Engineer: A lysine on one of the target's helices has both VH and VL closing around it. The target is the signal recognition particle 19 kDa protein from a Thermoprotei archaeon, and the binder is an antibody Fv.

Target sequence: MRRRDFYIIWPVYFDRKKTRREGRKLPLRLTVETPTIQEIFQAAKKLGLNPVIEEDKAHPSAWFEYKGRLLIRKVEWKGNKNSLLKELAKILREMRKH

Starting Fv: VH: EVQLVQSGAEVKKPGESLKISCKGSGYTFTDYFISWVRQMPGKGLEWMGFIFPKYDRINYAPSFQGQVTISADKSISTAYLQWSSLKASDTAMYYCARMVYANFYHALDSWGQGTLVTVSS VL: DIQMTQSPSSLSASVGDRVTITCRASQSIDSGVAWYQQKPGKAPKLLIYAASSLQSGVPSRFSGSGSGTDFTLTISSLQPEDFATYYCQQTYYAPYTFGQGTKVEIK

A model of the two together, with the target as the first chain:
Amino acid sequence: MRRRDFYIIWPVYFDRKKTRREGRKLPLRLTVETPTIQEIFQAAKKLGLNPVIEEDKAHPSAWFEYKGRLLIRKVEWKGNKNSLLKELAKILREMRKH
Amino acid sequence: EVQLVQSGAEVKKPGESLKISCKGSGYTFTDYFISWVRQMPGKGLEWMGFIFPKYDRINYAPSFQGQVTISADKSISTAYLQWSSLKASDTAMYYCARMVYANFYHALDSWGQGTLVTVSS
Amino acid sequence: DIQMTQSPSSLSASVGDRVTITCRASQSIDSGVAWYQQKPGKAPKLLIYAASSLQSGVPSRFSGSGSGTDFTLTISSLQPEDFATYYCQQTYYAPYTFGQGTKVEIK
């Protein structure tokens, strides 16, 4: 499996309680508290993507708190990684309102 | 109120091009996927692919990749299925359907009436 | 790609019978199954989504169950208008494949 074919997405990217140095990649207005890999998986599914969870991986900056990451094939997304993260974040926030 | 109205039946010869349409009304067209589904005479349903008009995001089933083109014109709330060179094996009923995300899964909740495409010498 | 295998491919039953149609996925799809009814000459109609959720306007005699790989559509008391072909579809990962269909004939 060639990693260059996938975007790698960590739950910490969306975590309001984390600084950018700790791994957050989105502005605070687009984050949630303590995002789970399962929520991000469902957000990607809602966009019609085919996410894959890798459960045995840990984020280098947040390895104590977050296990698992999401793989999404780059060919499935017309934009770039930042645009994908923003759309996932919007859906994740909508999901939390229920 | 959700309606998907497809273009009329087509009778074509091998090698000709064709573009069939699916016009959505009664909902915000760009907020939902449109899937295309083929049904060959006397056969079951085959999922061909979808378009998400908001992002112009297209996904094809492997057997249809490179065989058809899926597109949409957001300004007139219309999705399209297109062949550059028809084959006799393309003879089938083609449905469009709106794809929704409900209770954590997708489903095809509203279907067009179908477009019969007949390709014969 | 996820294959969906329906059984039986056809059946005959009398009005009032309980009818069971099964669908097996080639890998786990959690509850990512939809069921459709198609009458001759008509577009398919959604009956069940998310394995067990009944679509609005569908009679309560239709029900769905299962998770993982094995799924069932049940018609508790078959009616004359239920003569149709039924399809399962996995909606977990694209391509969103259909089963081959089950034709239900009324005696």
């Amino acid at each position: 499996m060639r990693r260059r074919d996938f975007y790698i997405i960590w739950p910490v990217y969306f975590d309001r309680k984390k600084t950018r140095r700790e791994g957050r990649k989105l502005p605070l207005r687009l984050t949630v508290e303590t995002p789970t890999i399962q929520e991000i998986f469902q957000a990607a599914k809602k966009l019609g993507l085919n996410p894959v969870i890798e459960e045995d991986k840990a984020h280098p900056s947040a390895w104590f708190e977050y296990k698992g990451r999401l793989l999404i094939r780059k060919v499935e997304w017309k934009g770039n990684k930042n645009s994908l993260l923003k759309e996932l974040a919007k859906i994740l926030r909508e999901m939390r309102k229920h | 109120e959700v309606q998907l109205v497809q273009s009329g039946a087509e009778v074509k010869k091998p090698g000709e091009s064709l573009k069939i349409s699916c016009k959505g009304s009664g909902y915000t067209f760009t907020d939902y996927f449109i899937s295309w589904v083929r049904q060959m005479p006397g056969k079951g349903l085959e999922w061909m692919g979808f378009i998400f008009p908001k992002y112009d995001r297209i996904n094809y089933a492997p057997s249809f990749q490179g065989q058809v083109t899926i597109s949409a014109d957001k300004s007139i709330s219309t999705a399209y299925l297109q062949w550059s060179s028809l084959k006799a094996s393309d003879t089938a009923m083609y449905y469009c359907a709106r794809m929704v995300y409900a209770n954590f899964y997708h489903a095809l909740d509203s279907w067009g009436q179908g477009t019969l495409v007949t390709v014969s010498s | 790609d996820i294959q969906m295998t329906q059984s039986p491919s056809s059946l005959s039953a009398s009005v009032g019978d309980r009818v069971t149609i099964t669908c097996r996925a080639s890998q786990s799809i959690d509850s990512g199954v939809a069921w459709y009814q198609q009458k001759p000459g008509k577009a398919p109609k959604l009956l069940i989504y998310a394995a067990s959720s009944l679509q609005s306007g569908v009679p309560s005699r239709f029900s769905g169950s299962g998770s993982g790989t094995d799924f069932t559509l049940t018609i508790s008391s078959l009616q004359p208008e239920d003569f149709a072909t039924y399809y399962c579809q996995q909606t977990y990962y694209a391509p969103y494949t259909f089963g081959q269909g089950t034709k239900v004939e009324i005696k």

How is the site laid out?

Analyst: That lysine is K45, in a helical stretch with F41, Q42, K46 and L47, followed by a loop through G48, L49 and N50. E76, W77, K78 and E87 lie by CDR-H2. Antibody residues carry VH or VL and are numbered sequentially along each chain; the rest are the target's. All structures and outcomes here are computed, and none has been checked by experiment.

Engineer: Would VL Y92K, in CDR-L3, count as an affinity-maturing change?

Analyst: No, it is predicted to erode affinity sharply. The tyrosine rests against F41, and its backbone hydrogen-bonds to K45. The mutant has no reliable placement on the target, perhaps because lysine removes the ring and brings a positive charge beside K45.

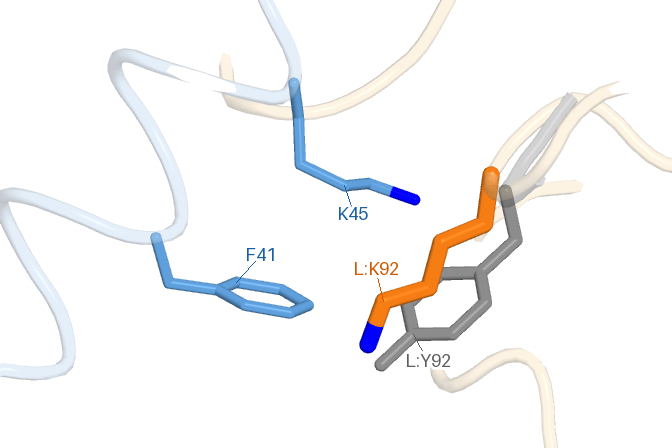
VL Y92K laid onto the earlier pose near F41 and K45, with the old side chain gray, the new one orange and target residues blue. Each close-up shows one of several predicted models, with close polar atoms joined by dashes; the discussion ignores those that don't recur across predictions.

Engineer: Would the Fv bind better or worse after VH F50T and VH Y55E, both in CDR-H2?

Analyst: Much worse, by prediction. VH F50 covers G48, while VH Y55 lies against E87 and hydrogen-bonds to it. With both replaced, no convincing complex forms. Threonine may be too short to reach the glycine, and glutamate may repel E87, but their effects can't be separated.

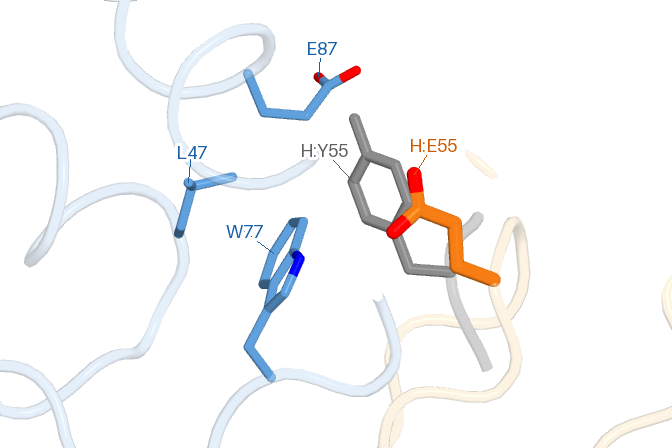
VH Y55E laid onto the earlier pose, with L47, W77 and E87.

Engineer: I only have budget for mutants that improve binding. Does VH D56N qualify?

Analyst: It doesn't; predicted binding is flat. The aspartate forms a salt bridge with K78, which the neutral asparagine only grazes. Meanwhile VH R57 gains a hydrogen bond to the L47 backbone. That may compensate, or the bridge may be worth little. The starting Fv remains the working design.

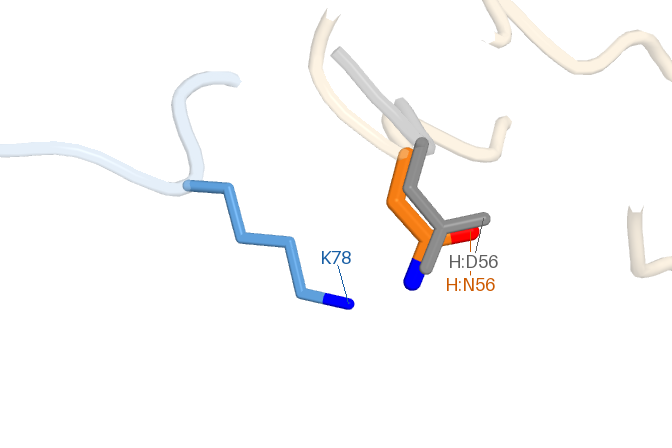
VH D56N beside K78.

Engineer: Would VL Y93E be preferred over the working design?

Analyst: No, the working design is expected to bind far better. This CDR-L3 tyrosine spreads across F41, K45, N50 and P51 and hydrogen-bonds to the P51 backbone. With glutamate, the binding mode becomes uncertain. A charged group may be unwelcome on this partly nonpolar patch, even with K45 nearby.

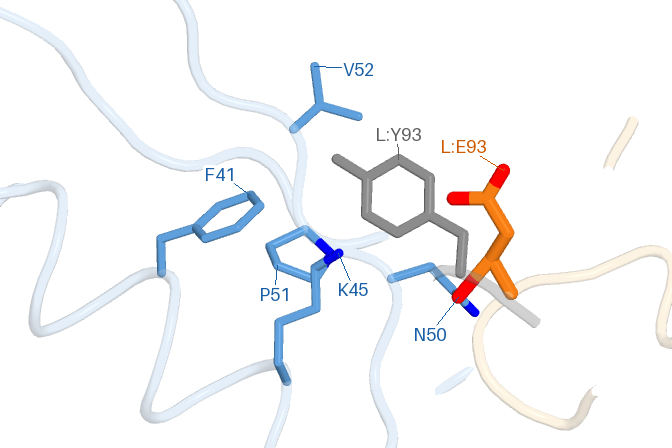
VL Y93E with F41, K45, N50, P51 and V52.

Engineer: How would you describe the impact of VH Y101F with VH F104N, in CDR-H3?

Analyst: Positive, the predictions say. VH F101 keeps the ring against K45 and K46 but gives up the tyrosine's hydrogen bonds to Q42. VH N104 sits against Q42 as the phenylalanine did. Elsewhere, VH R57 bonds to the L47 backbone and VL Y93 loses contact with K45. A small amide may suit the polar Q42, though neither mutation can take the credit alone. Both enter the working design.

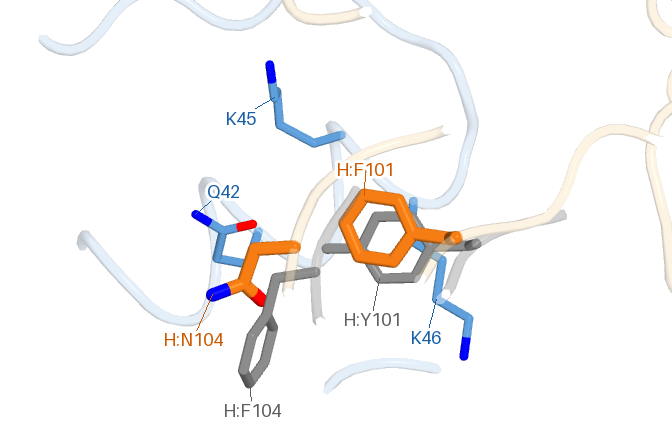
VH Y101F and VH F104N with Q42, K45 and K46.

Engineer: Does VH F33I, in CDR-H1, mature affinity?

Analyst: Yes, predicted affinity rises. The phenylalanine presses on L47 and G48, whereas isoleucine only brushes them and K46. However, VH F52 and VH Y55 now settle against L47. The smaller side chain seems to make room for its aromatic neighbors to cover that leucine. The mutation is kept.

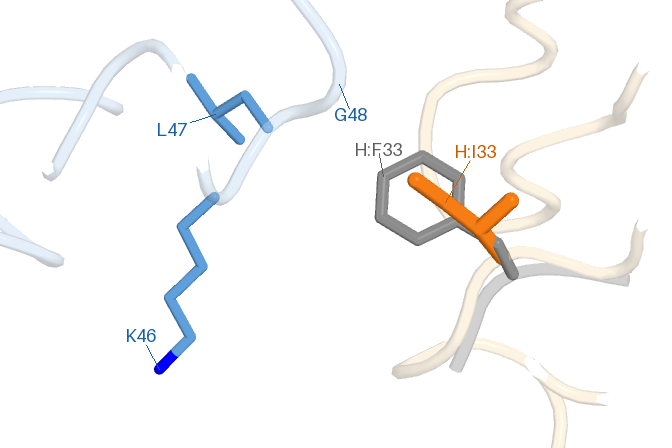
VH F33I near K46, L47 and G48.

Engineer: Better or worse after VH F101P?

Analyst: Far worse, in the model. The ring lies along K45 and K46, whose long hydrocarbon stems suit a flat nonpolar partner. With proline there is no dependable docked structure. It offers much less surface and constrains the backbone, so it may also distort CDR-H3.

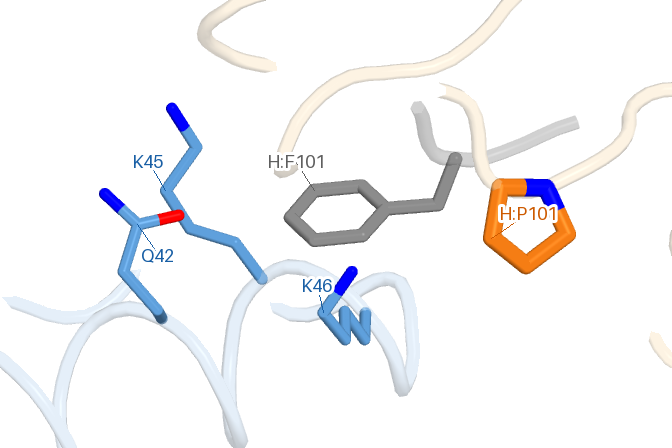
VH F101P with Q42, K45 and K46.

Engineer: Does VH H106D earn a place in the budget?

Analyst: It doesn't; computed binding drops steeply. This CDR-H3 histidine hydrogen-bonds to the K45 backbone and leans on K46, and the mutant finds no settled position. An acid near lysines sounds attractive, but aspartate cannot donate a hydrogen bond to a backbone carbonyl, which is probably the histidine's role.

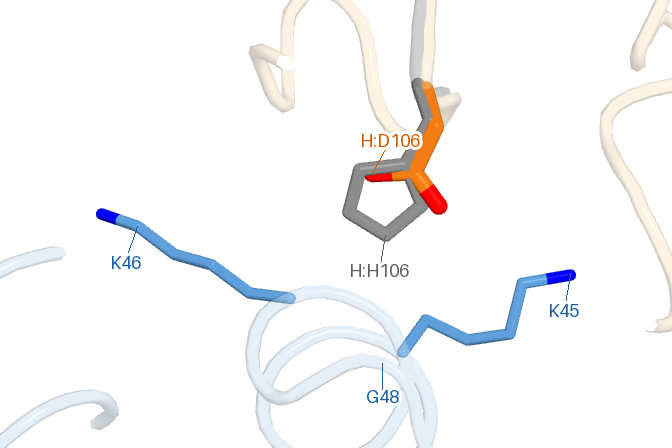
VH H106D laid onto the earlier pose, with K45, K46 and G48.

Engineer: Would a mutant with VH F50S and VH F101D be preferred?

Analyst: No, the working design is predicted to bind much better. Serine loses the hold on G48 and makes no lasting contact. Aspartate touches K46 and forms a salt bridge with it, but leaves K45, and VH H106 slips off K46. The new charge pair apparently cannot repay the loss of both rings.

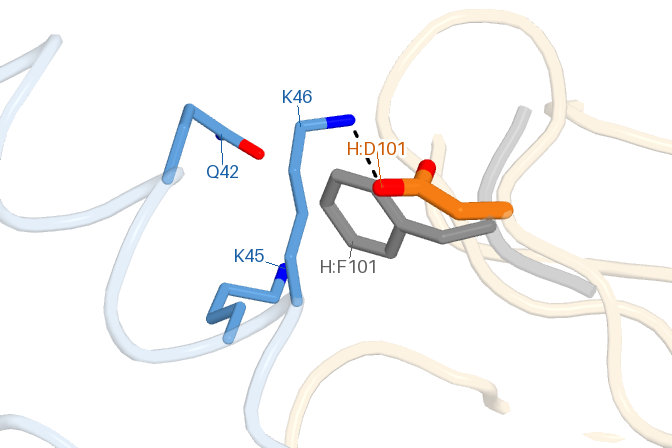
VH F101D with Q42, K45 and K46.

Engineer: What is the impact of VH N104T with VL Y92E?

Analyst: Negative, in the prediction. Threonine meets Q42 as asparagine does. Glutamate trades the tyrosine's packing and backbone hydrogen bond with K45 for a salt bridge. VH R57 also shifts off W77, touching E76 and bonding to the G48 backbone. I suspect the lost ring, but the threonine could contribute.

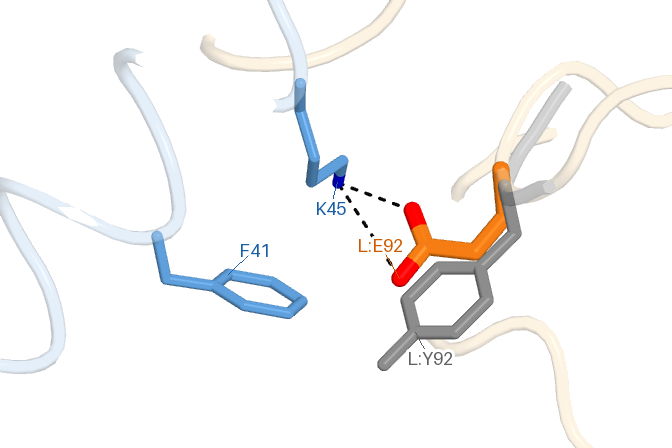
VL Y92E beside F41 and K45.

Engineer: Would VH R57Q with VL Y93N be affinity-maturing?

Analyst: Yes, modelled affinity improves. The CDR-H2 arginine bonds to the backbone of L47 and E76 and rests on L49 and W77. Glutamine keeps E76 and W77, lets go of L47 and L49, and adds a bond to the K78 backbone. In VL, asparagine gives up P51, stays against N50 and hydrogen-bonds to K45 instead of packing on it.

Neutral amides can both donate and accept hydrogen bonds, which may suit these spots. Evidently VL position 93 can do without a ring, despite the glutamate result. Either mutation could drive the gain, and both join the working design.

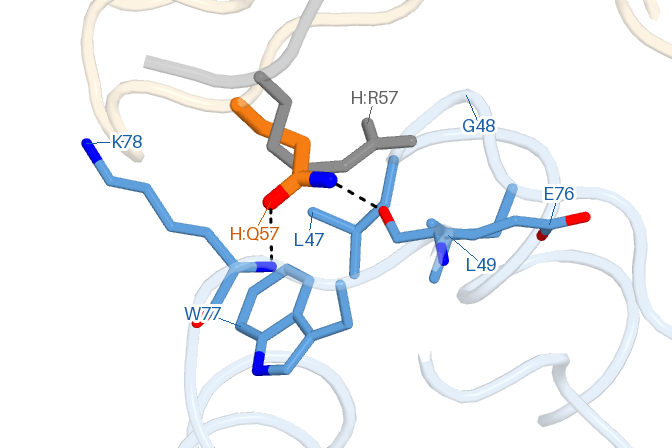
VH R57Q with L47, G48, L49, E76, W77 and K78.

Engineer: Does binding get better or worse with VL Y92S and VL Y96R, both in CDR-L3?

Analyst: It is predicted to get much worse. Serine retains the backbone hydrogen bond to K45 but loses the tyrosine's packing on F41 and K45. VL Y96 only skims G48, and arginine does little more, skimming L49 too. VL N93 also comes away from N50. The backbone bond alone seems insufficient, although the added positive charge may share the blame.

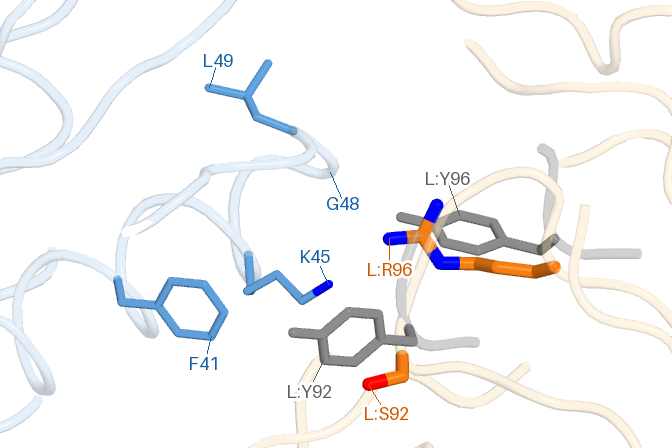
VL Y92S and VL Y96R with F41, K45, G48 and L49.

Engineer: Would VH F101I with VH N104F be worth the budget?

Analyst: No, expected binding falls a long way. These positions hold K45, K46 and Q42, and the mutant cannot be placed with confidence. The starting Fv docks with phenylalanine at VH 104, so suspicion leans toward isoleucine, which is nonpolar but branched rather than flat. The pairing leaves that unproven.

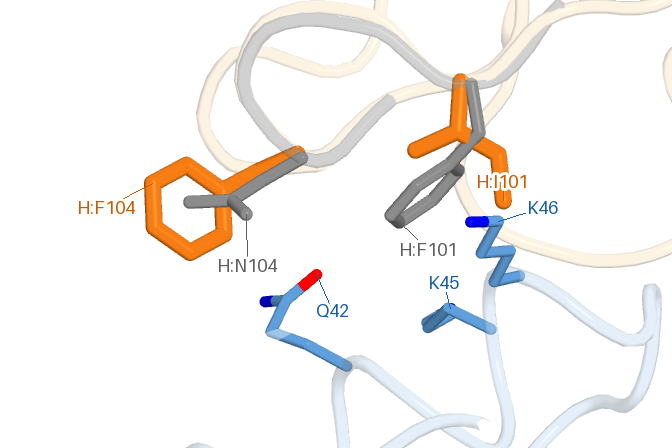
VH F101I and VH N104F laid onto the earlier pose, with Q42, K45 and K46.

Engineer: Would VH F52W with VH Y55R be preferred over the working design?

Analyst: No; neither is predicted to bind better. Tryptophan keeps the contact with L47 and extends to K46. Arginine lies against L47 and E87 like the tyrosine and adds a salt bridge to E87. The contacts don't explain why these additions bring no gain, and the pair is left out.

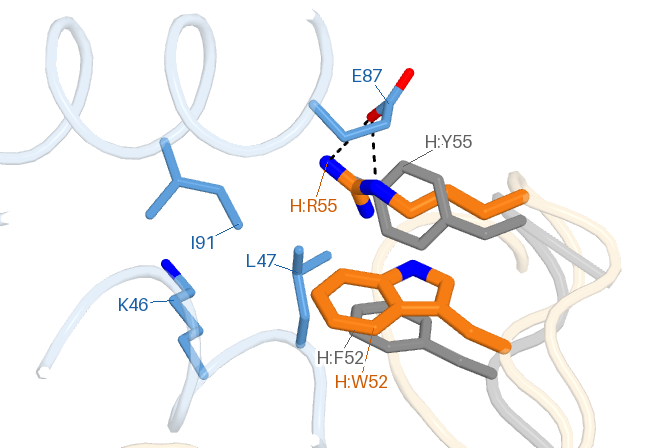
VH F52W and VH Y55R with K46, L47, E87 and I91.

Engineer: And the impact of VL A94T, in CDR-L3?

Analyst: Negligible, as computed. Alanine's backbone hydrogen-bonds to N50, and threonine keeps that bond while adding another to N50. The extra bond may merely replace one with water. Alanine stays.

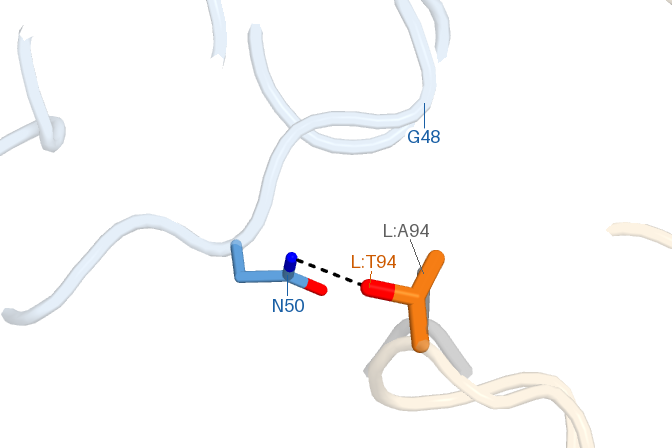
VL A94T near G48 and N50.

Engineer: Where does that leave the design?

Analyst: The best design carries VH F33I, VH R57Q, VH Y101F, VH F104N and VL Y93N. Its modelled interface is confident, and it is predicted to bind far better than the starting Fv.

Final Fv: VH: EVQLVQSGAEVKKPGESLKISCKGSGYTFTDYIISWVRQMPGKGLEWMGFIFPKYDQINYAPSFQGQVTISADKSISTAYLQWSSLKASDTAMYYCARMVFANNYHALDSWGQGTLVTVSS VL: DIQMTQSPSSLSASVGDRVTITCRASQSIDSGVAWYQQKPGKAPKLLIYAASSLQSGVPSRFSGSGSGTDFTLTISSLQPEDFATYYCQQTYNAPYTFGQGTKVEIK

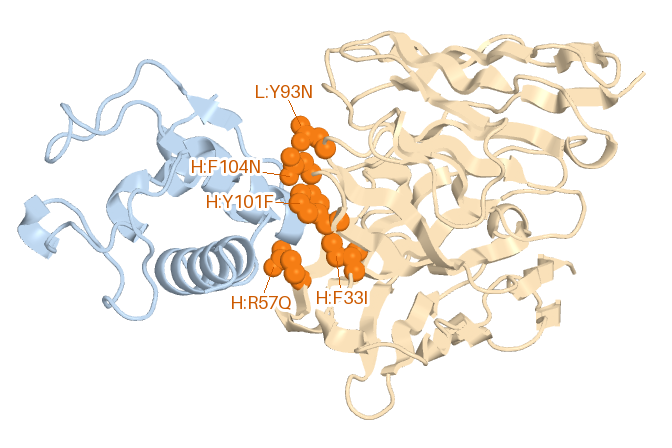
The whole final complex, with the target pale blue, the Fv pale orange and side chains that differ from the start as orange spheres.

Engineer: So what does this target want from a binder?

Analyst: The predictions favor rings around K45: VH F101 along K45 and K46, VL Y92 against F41 and K45, and VH H106 bonding to the K45 backbone. They also favor aromatic cover for G48 from VH F50 and for L47 from VH F52 and VH Y55, with the smaller VH I33 leaving room. Neutral amides fit at VH 57 by E76, W77 and K78, at VH 104 by Q42, and at VL 93 by K45 and N50, though each arrives with a second mutation.

There is some latitude at VH 56 and VL 94, and for tryptophan and arginine together at VH 52 and 55. Avoid proline at VH 101, small polar residues at VH 50, and swapping the rings around K45 for charged side chains. Every mutant that introduces an acid is predicted to bind worse, even when it gains a salt bridge to a lysine.